# Reading a nanobody interface, edit by edit

The target is the UPF0250 protein H0V34_15105 from a Gammaproteobacteria bacterium, or possibly one domain of it. The binder is a 115-residue nanobody. Every structure and binding effect described here is computed, and none has been measured.

Target sequence: MTDDVQTESALKFPCDFPIKIVGHAKGHLREKVVEIIGHHVEELPDTAVTSRFSRHGKYESITAVVPASSRRQLDDIYREISACQSVIMAI

Starting nanobody: QVQLVESGGGLVQAGGSLRLSCAASGFTFRIYAMAWYRQAPGKEREWVAAINDVLGIIKYADSVKGRFTISRDNAKNTVYLQMNSLKPEDTAVYYCYVNSGGEYWGQGTQVTVSA

Residues are numbered sequentially along each chain, without an antibody numbering scheme.

The starting design sits against the target's strands. Binder residues A33, W47, A50, I57 and K59 cover a nonpolar patch made of target V22, I88, M89 and I91. In CDR3, Y97 rests on target K20 and I91, while N99 lies against F17 and hydrogen-bonds to the backbone of P18 and I91. Salt bridges join binder E103 to target K20 and binder D62 to target K58.

Each variant is compared with the template, meaning the best design so far.

## 1. I31→M

Binder I31, in CDR1, only grazes target R71. What happens when an unbranched methionine takes its place?

Result: Predicted affinity rises, and M31 enters the template. The methionine has no steady contact with the target, although binder A35 now meets target I91. The benefit may be indirect, perhaps through how the loop settles.

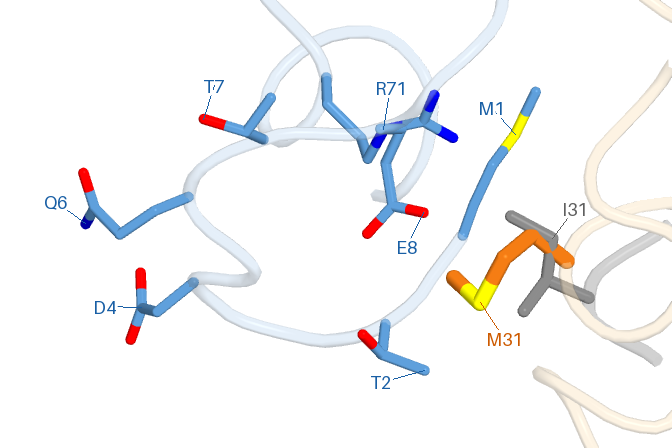
I31→M near target R71 and residues from M1 to E8, with the old side chain gray, the new one orange and the target's residues blue. Dashes in these pictures mark polar contacts in a single prediction; the text follows the consensus of the predictions, so the two can differ.

## 2. I58→T

Binder I58, in CDR2, makes no lasting contact with the target. Does a smaller, more polar threonine make a difference?

Result: Computed binding goes down sharply, and the variant cannot be placed on the target with confidence. I58 stays. Target contacts do not explain the loss; the isoleucine may support the nanobody's own structure between I57 and K59.

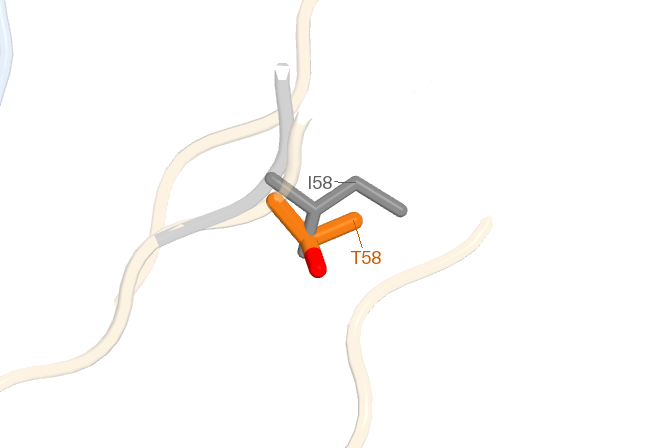
I58→T laid onto the template's pose, with no target residue close enough to draw.

## 3. G102→R

Binder G102, in CDR3, brushes target P18. How does a long, positively charged arginine fare here?

Result: The edit is expected to enhance affinity, and R102 is carried forward. It finds no steady partner on the target, so the contacts leave the gain unexplained. One possibility is that replacing glycine limits the loop's flexibility.

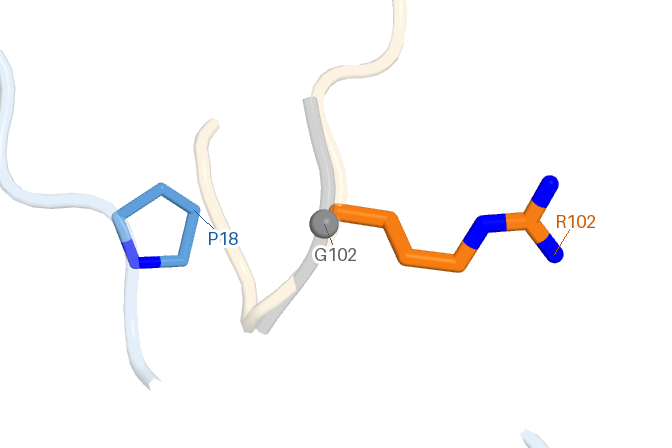
G102→R, shown with target P18.

## 4. M31→I

In the current template, binder M31 lies against target R71 and forms a backbone hydrogen bond with it. What does returning to isoleucine do in this setting?

Result: Predicted affinity falls, so the template keeps M31. Isoleucine preserves both interactions with R71. Elsewhere, binder T28 gains a backbone hydrogen bond to target S9, while binder A33 loses touch with target I91. A side chain that branches close to the backbone may seat CDR1 less well, which would also fit the first variant.

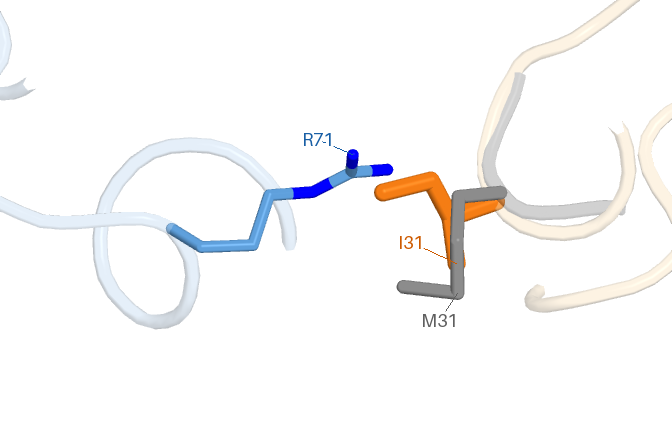
M31→I, shown with target R71.

## 5. N99→V

Binder N99, in CDR3, rests on target F17 and hydrogen-bonds to the backbone of P18. Valine is similar in size but nonpolar. How do the two compare?

Result: Valine is expected to reduce affinity greatly, and no reliable pose emerges. N99 is retained. A valine side chain cannot form hydrogen bonds, so it probably leaves the edge of the target's strand without a polar partner.

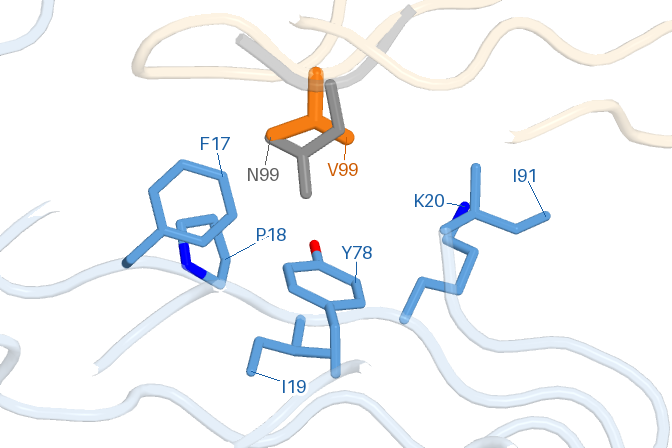
N99→V laid onto the template's pose, with target F17, P18, I19, K20, Y78 and I91.

## 6. Y97→R

Binder Y97, also in CDR3, sits against target I91. What follows from trading its aromatic ring for arginine?

Result: Computed binding goes down steeply, leaving the placement of the nanobody uncertain. The template keeps Y97. A positive charge is probably a poor match for a site next to nonpolar I91 and the target's own positive K20.

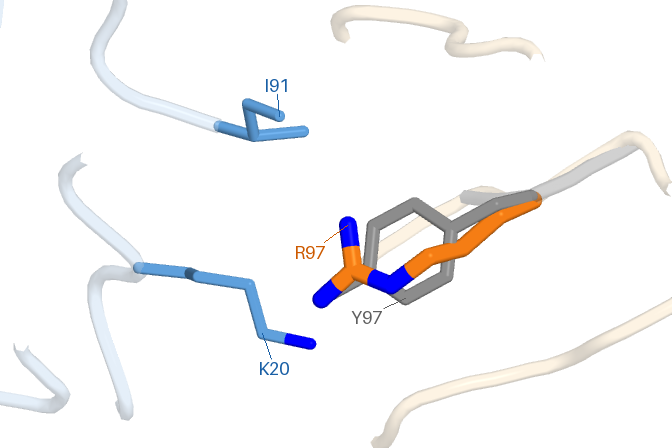
Y97→R laid onto the template's pose, with target K20 and I91.

## 7. M31→R

Binder M31 has its packing and its backbone hydrogen bond with target R71. Arginine is also long and unbranched near the backbone, but it is charged. Which way does the prediction move?

Result: Predicted affinity falls, and M31 remains. R31 keeps both interactions but brings its positive charge close to that of R71. The pose shifts, and binder Y97 picks up contact with target K20. Repulsion is a likely cause of the loss, and flexible, neutral methionine remains the best residue tried here.

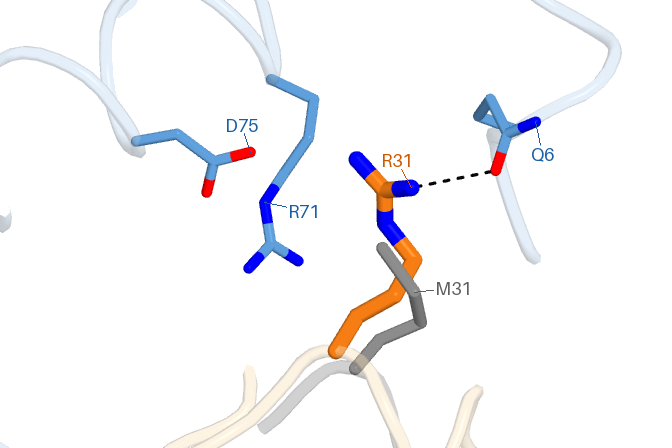
M31→R, shown with target Q6, R71 and D75.

## 8. F29→S

Binder F29, in CDR1, has no consistent contact with the target. What comes of replacing this bulky ring with a small, polar serine?

Result: Computed binding goes up, and S29 joins the template. Serine itself only skims target E8 and S9, but the interface changes around it. Binder Y32 now meets target F17, and binder W47 reaches target I91. Binder M31 lets go of target R71, while binder R30 comes near that like charge. Removing the ring may let CDR1 rearrange, with the added nonpolar contact outweighing the costs.

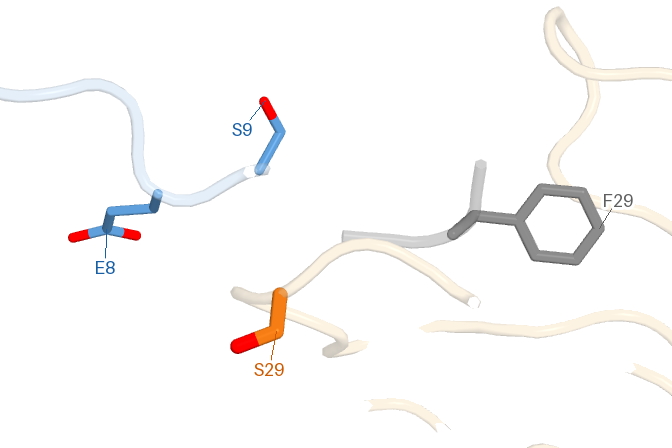
F29→S with the old binder laid onto the new pose, shown with target E8 and S9.

## 9. D53→T

Binder D53, in CDR2, does not steadily touch the target. Does exchanging its negative charge for a neutral threonine matter?

Result: This edit is expected to enhance affinity, so the template takes T53. Threonine has no steady target contact either, and the interface offers no direct explanation. An effect on the shape of CDR2 is possible.

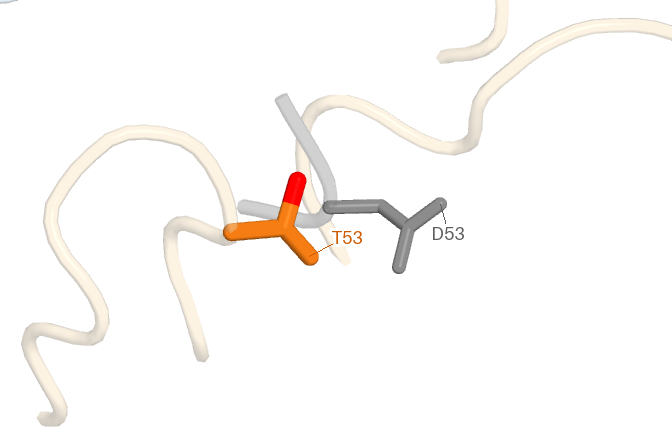
D53→T, with no target residue near enough to be shown.

## 10. R102→L

Binder R102 makes only glancing contact with target P18 in this template. What happens with an uncharged leucine?

Result: Predicted affinity is about the same, and R102 stays. Leucine makes no lasting contact with the target. The earlier gain at this position therefore seems not to need a positive charge, and may come from having a side chain in place of glycine.

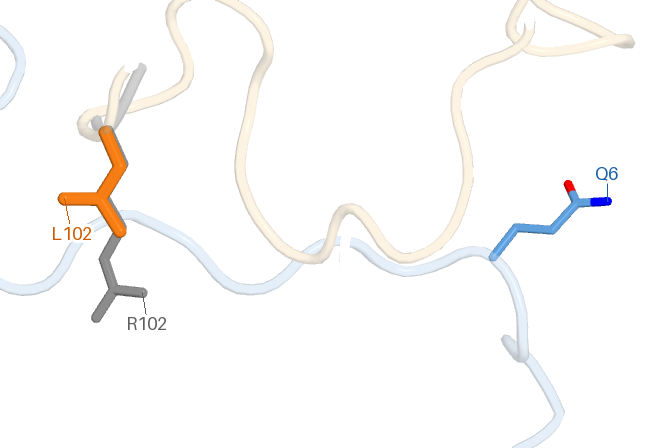
R102→L, shown with target Q6.

## 11. N52→V

Binder N52, in CDR2, lies against target M89 and hydrogen-bonds to the backbone of A90. How does valine do beside these nonpolar residues?

Result: Predicted affinity falls a long way, and the template holds on to N52. Valine barely reaches target A90 and I91, and the hydrogen bond is gone. Binder W47 loses target V22 and I91, and binder A50 loses M89, although binder Y37 gains contact with I91. The asparagine's bond to the backbone probably holds the surrounding nonpolar surfaces in register.

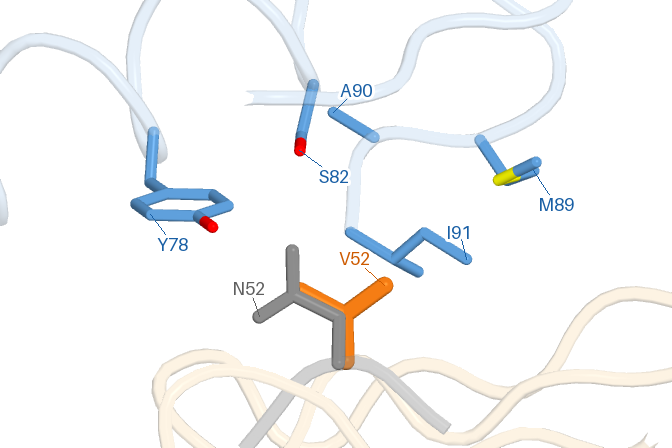
N52→V, shown with target Y78, S82, M89, A90 and I91.

## 12. N99→Y

Binder N99 now hydrogen-bonds to target Y78 as well as to the backbone of P18, and still rests on F17. Tyrosine offers a ring and a hydroxyl. What does that exchange bring?

Result: The variant is expected to reduce affinity severely, so N99 stays. The nanobody adopts a different pose, with Y99 against target P18 and T63 and the original hydrogen bonds absent. Tyrosine is probably too long to put its polar group where the short amide sits.

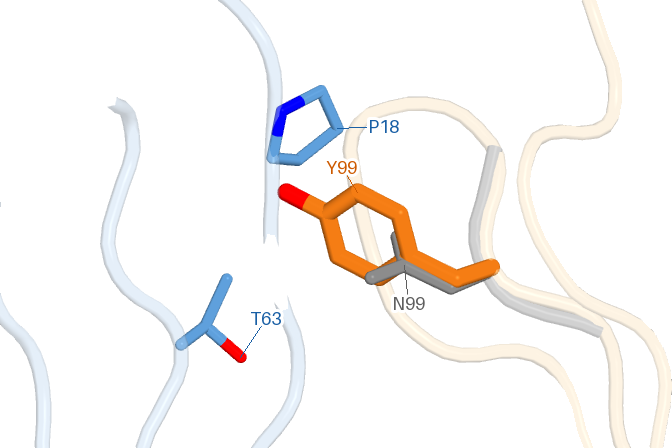
N99→Y with the old binder laid onto the new pose, shown with target P18 and T63.

## 13. S29→R

Binder S29 lies against target L11 in the current template. What is the effect of a much longer, charged side chain?

Result: Computed binding is essentially unchanged, and S29 is kept. Arginine spreads across target E8, S9 and L11, and binder R45 gains a backbone hydrogen bond with target R52, without a net benefit. Since both polar residues do well, the earlier gain may owe more to losing phenylalanine than to serine's small size.

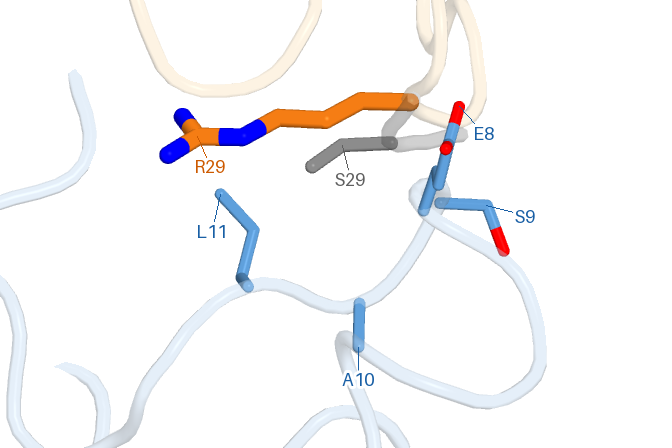
S29→R, shown with target E8, S9, A10 and L11.

## 14. Y97→L

Binder Y97 currently rests on both target K20 and I91. How does leucine, smaller and without a ring, compare?

Result: Predicted affinity holds about level, and the template retains Y97. Leucine touches K20 and I91 only lightly, while binder E103 now packs against K20. The ring appears dispensable. Taken with the arginine variant, this suggests that the position needs an uncharged, largely nonpolar side chain.

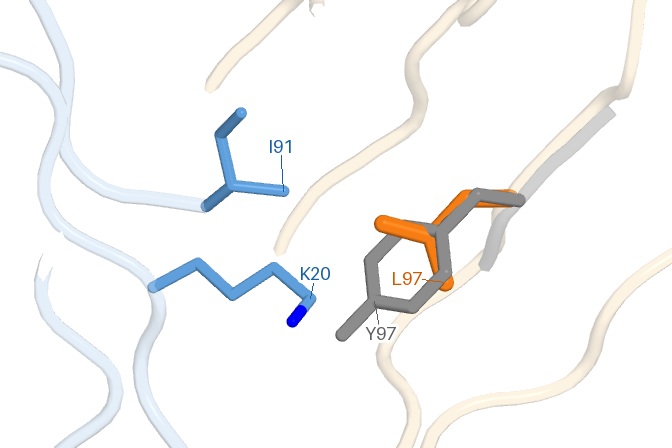
Y97→L, shown with target K20 and I91.

## 15. G101→L

Binder G101, in CDR3, makes faint contact with target L11, D16, F17 and P18. What does adding a leucine side chain do here?

Result: Predicted affinity rises, and L101 becomes part of the template. Leucine nestles against target K12, F13 and F17. Binder S29 also gains a hydrogen bond to target K12, and binder N52 comes against Y78. The new side chain probably fills space that glycine left open, covering aromatic rings and the hydrocarbon stem of the lysine.

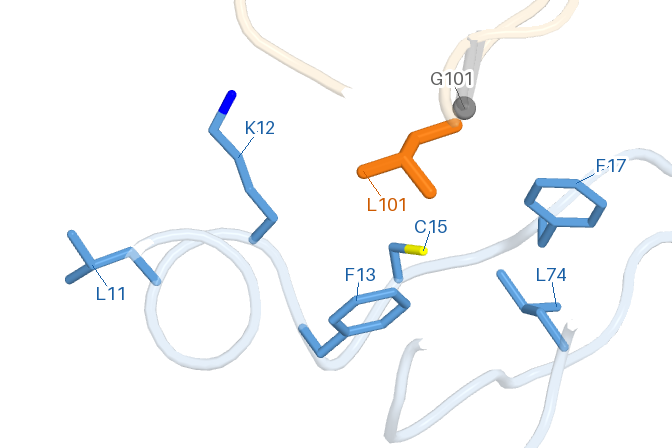
G101→L, shown with target L11, K12, F13, C15, F17 and L74.

## 16. N99→L

Binder N99 still contacts target F17 and hydrogen-bonds to Y78 and the P18 backbone. Leucine has nearly the shape of asparagine, with methyl groups in place of the amide's polar ends. How does it fare?

Result: Computed binding goes down, and N99 remains. The pose changes, with L99 lying on target P18 and I19 and making neither hydrogen bond. Alongside the valine and tyrosine variants, this suggests that the site needs both a compact shape and hydrogen bonding.

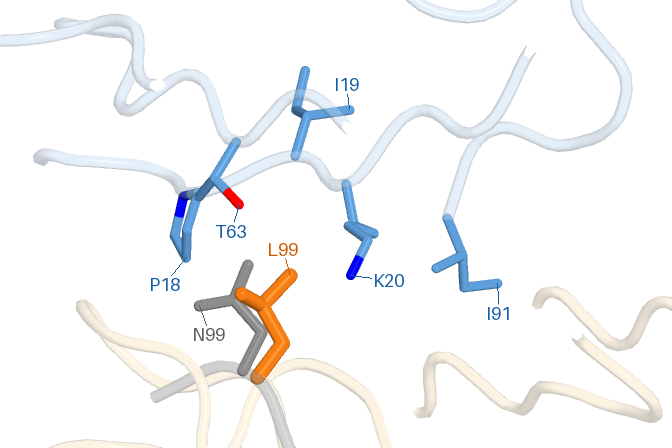
N99→L with the old binder laid onto the new pose, shown with target P18, I19, K20, T63 and I91.

## What this target wants from a binder

The best design overall is variant 15, which carries F29→S, I31→M, D53→T, G101→L and G102→R. Its predicted affinity is far higher than that of the starting design, and its interface is modelled with confidence.

Final nanobody: QVQLVESGGGLVQAGGSLRLSCAASGFTSRMYAMAWYRQAPGKEREWVAAINTVLGIIKYADSVKGRFTISRDNAKNTVYLQMNSLKPEDTAVYYCYVNSLREYWGQGTQVTVSA

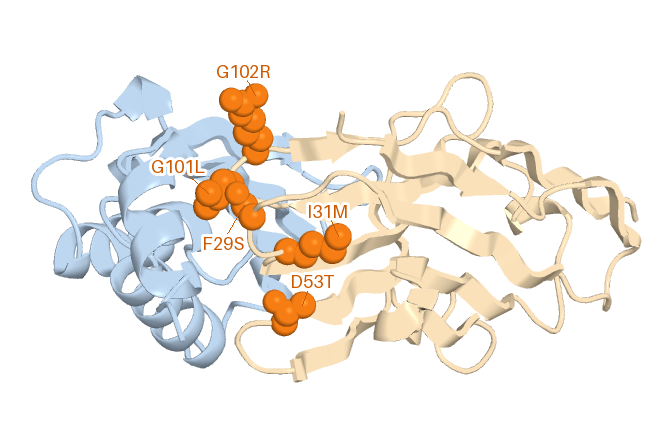
The whole final complex, with the target pale blue, the binder pale orange and the side chains that differ from the start as orange spheres.

The predictions favor a short amide at binder positions 52 and 99. N52 bonds to the backbone of target A90, and N99 to the backbone of P18 and to Y78. Every replacement tried at either position lowers predicted affinity.

Around these anchors, the models favor nonpolar cover. Binder A33, W47, A50 and I57 lie over the target's V22, I88, M89 and I91 patch, with tyrosine or leucine suitable at 97. Binder Y32 meets target F17, L74 and Y78, and leucine at 101 covers K12, F13 and F17. Salt bridges pair binder R30, E44, D62 and E103 with target D75, R52, K58 and K20 respectively, though no variant tests them directly.

Positions with little direct contact matter too. The predictions prefer serine or arginine at 29, methionine at 31, threonine at 53, isoleucine at 58, and arginine or leucine at 102. They argue against removing either anchoring asparagine, putting threonine at 58, or placing arginine at 31 or 97, near the target's positive R71 and K20.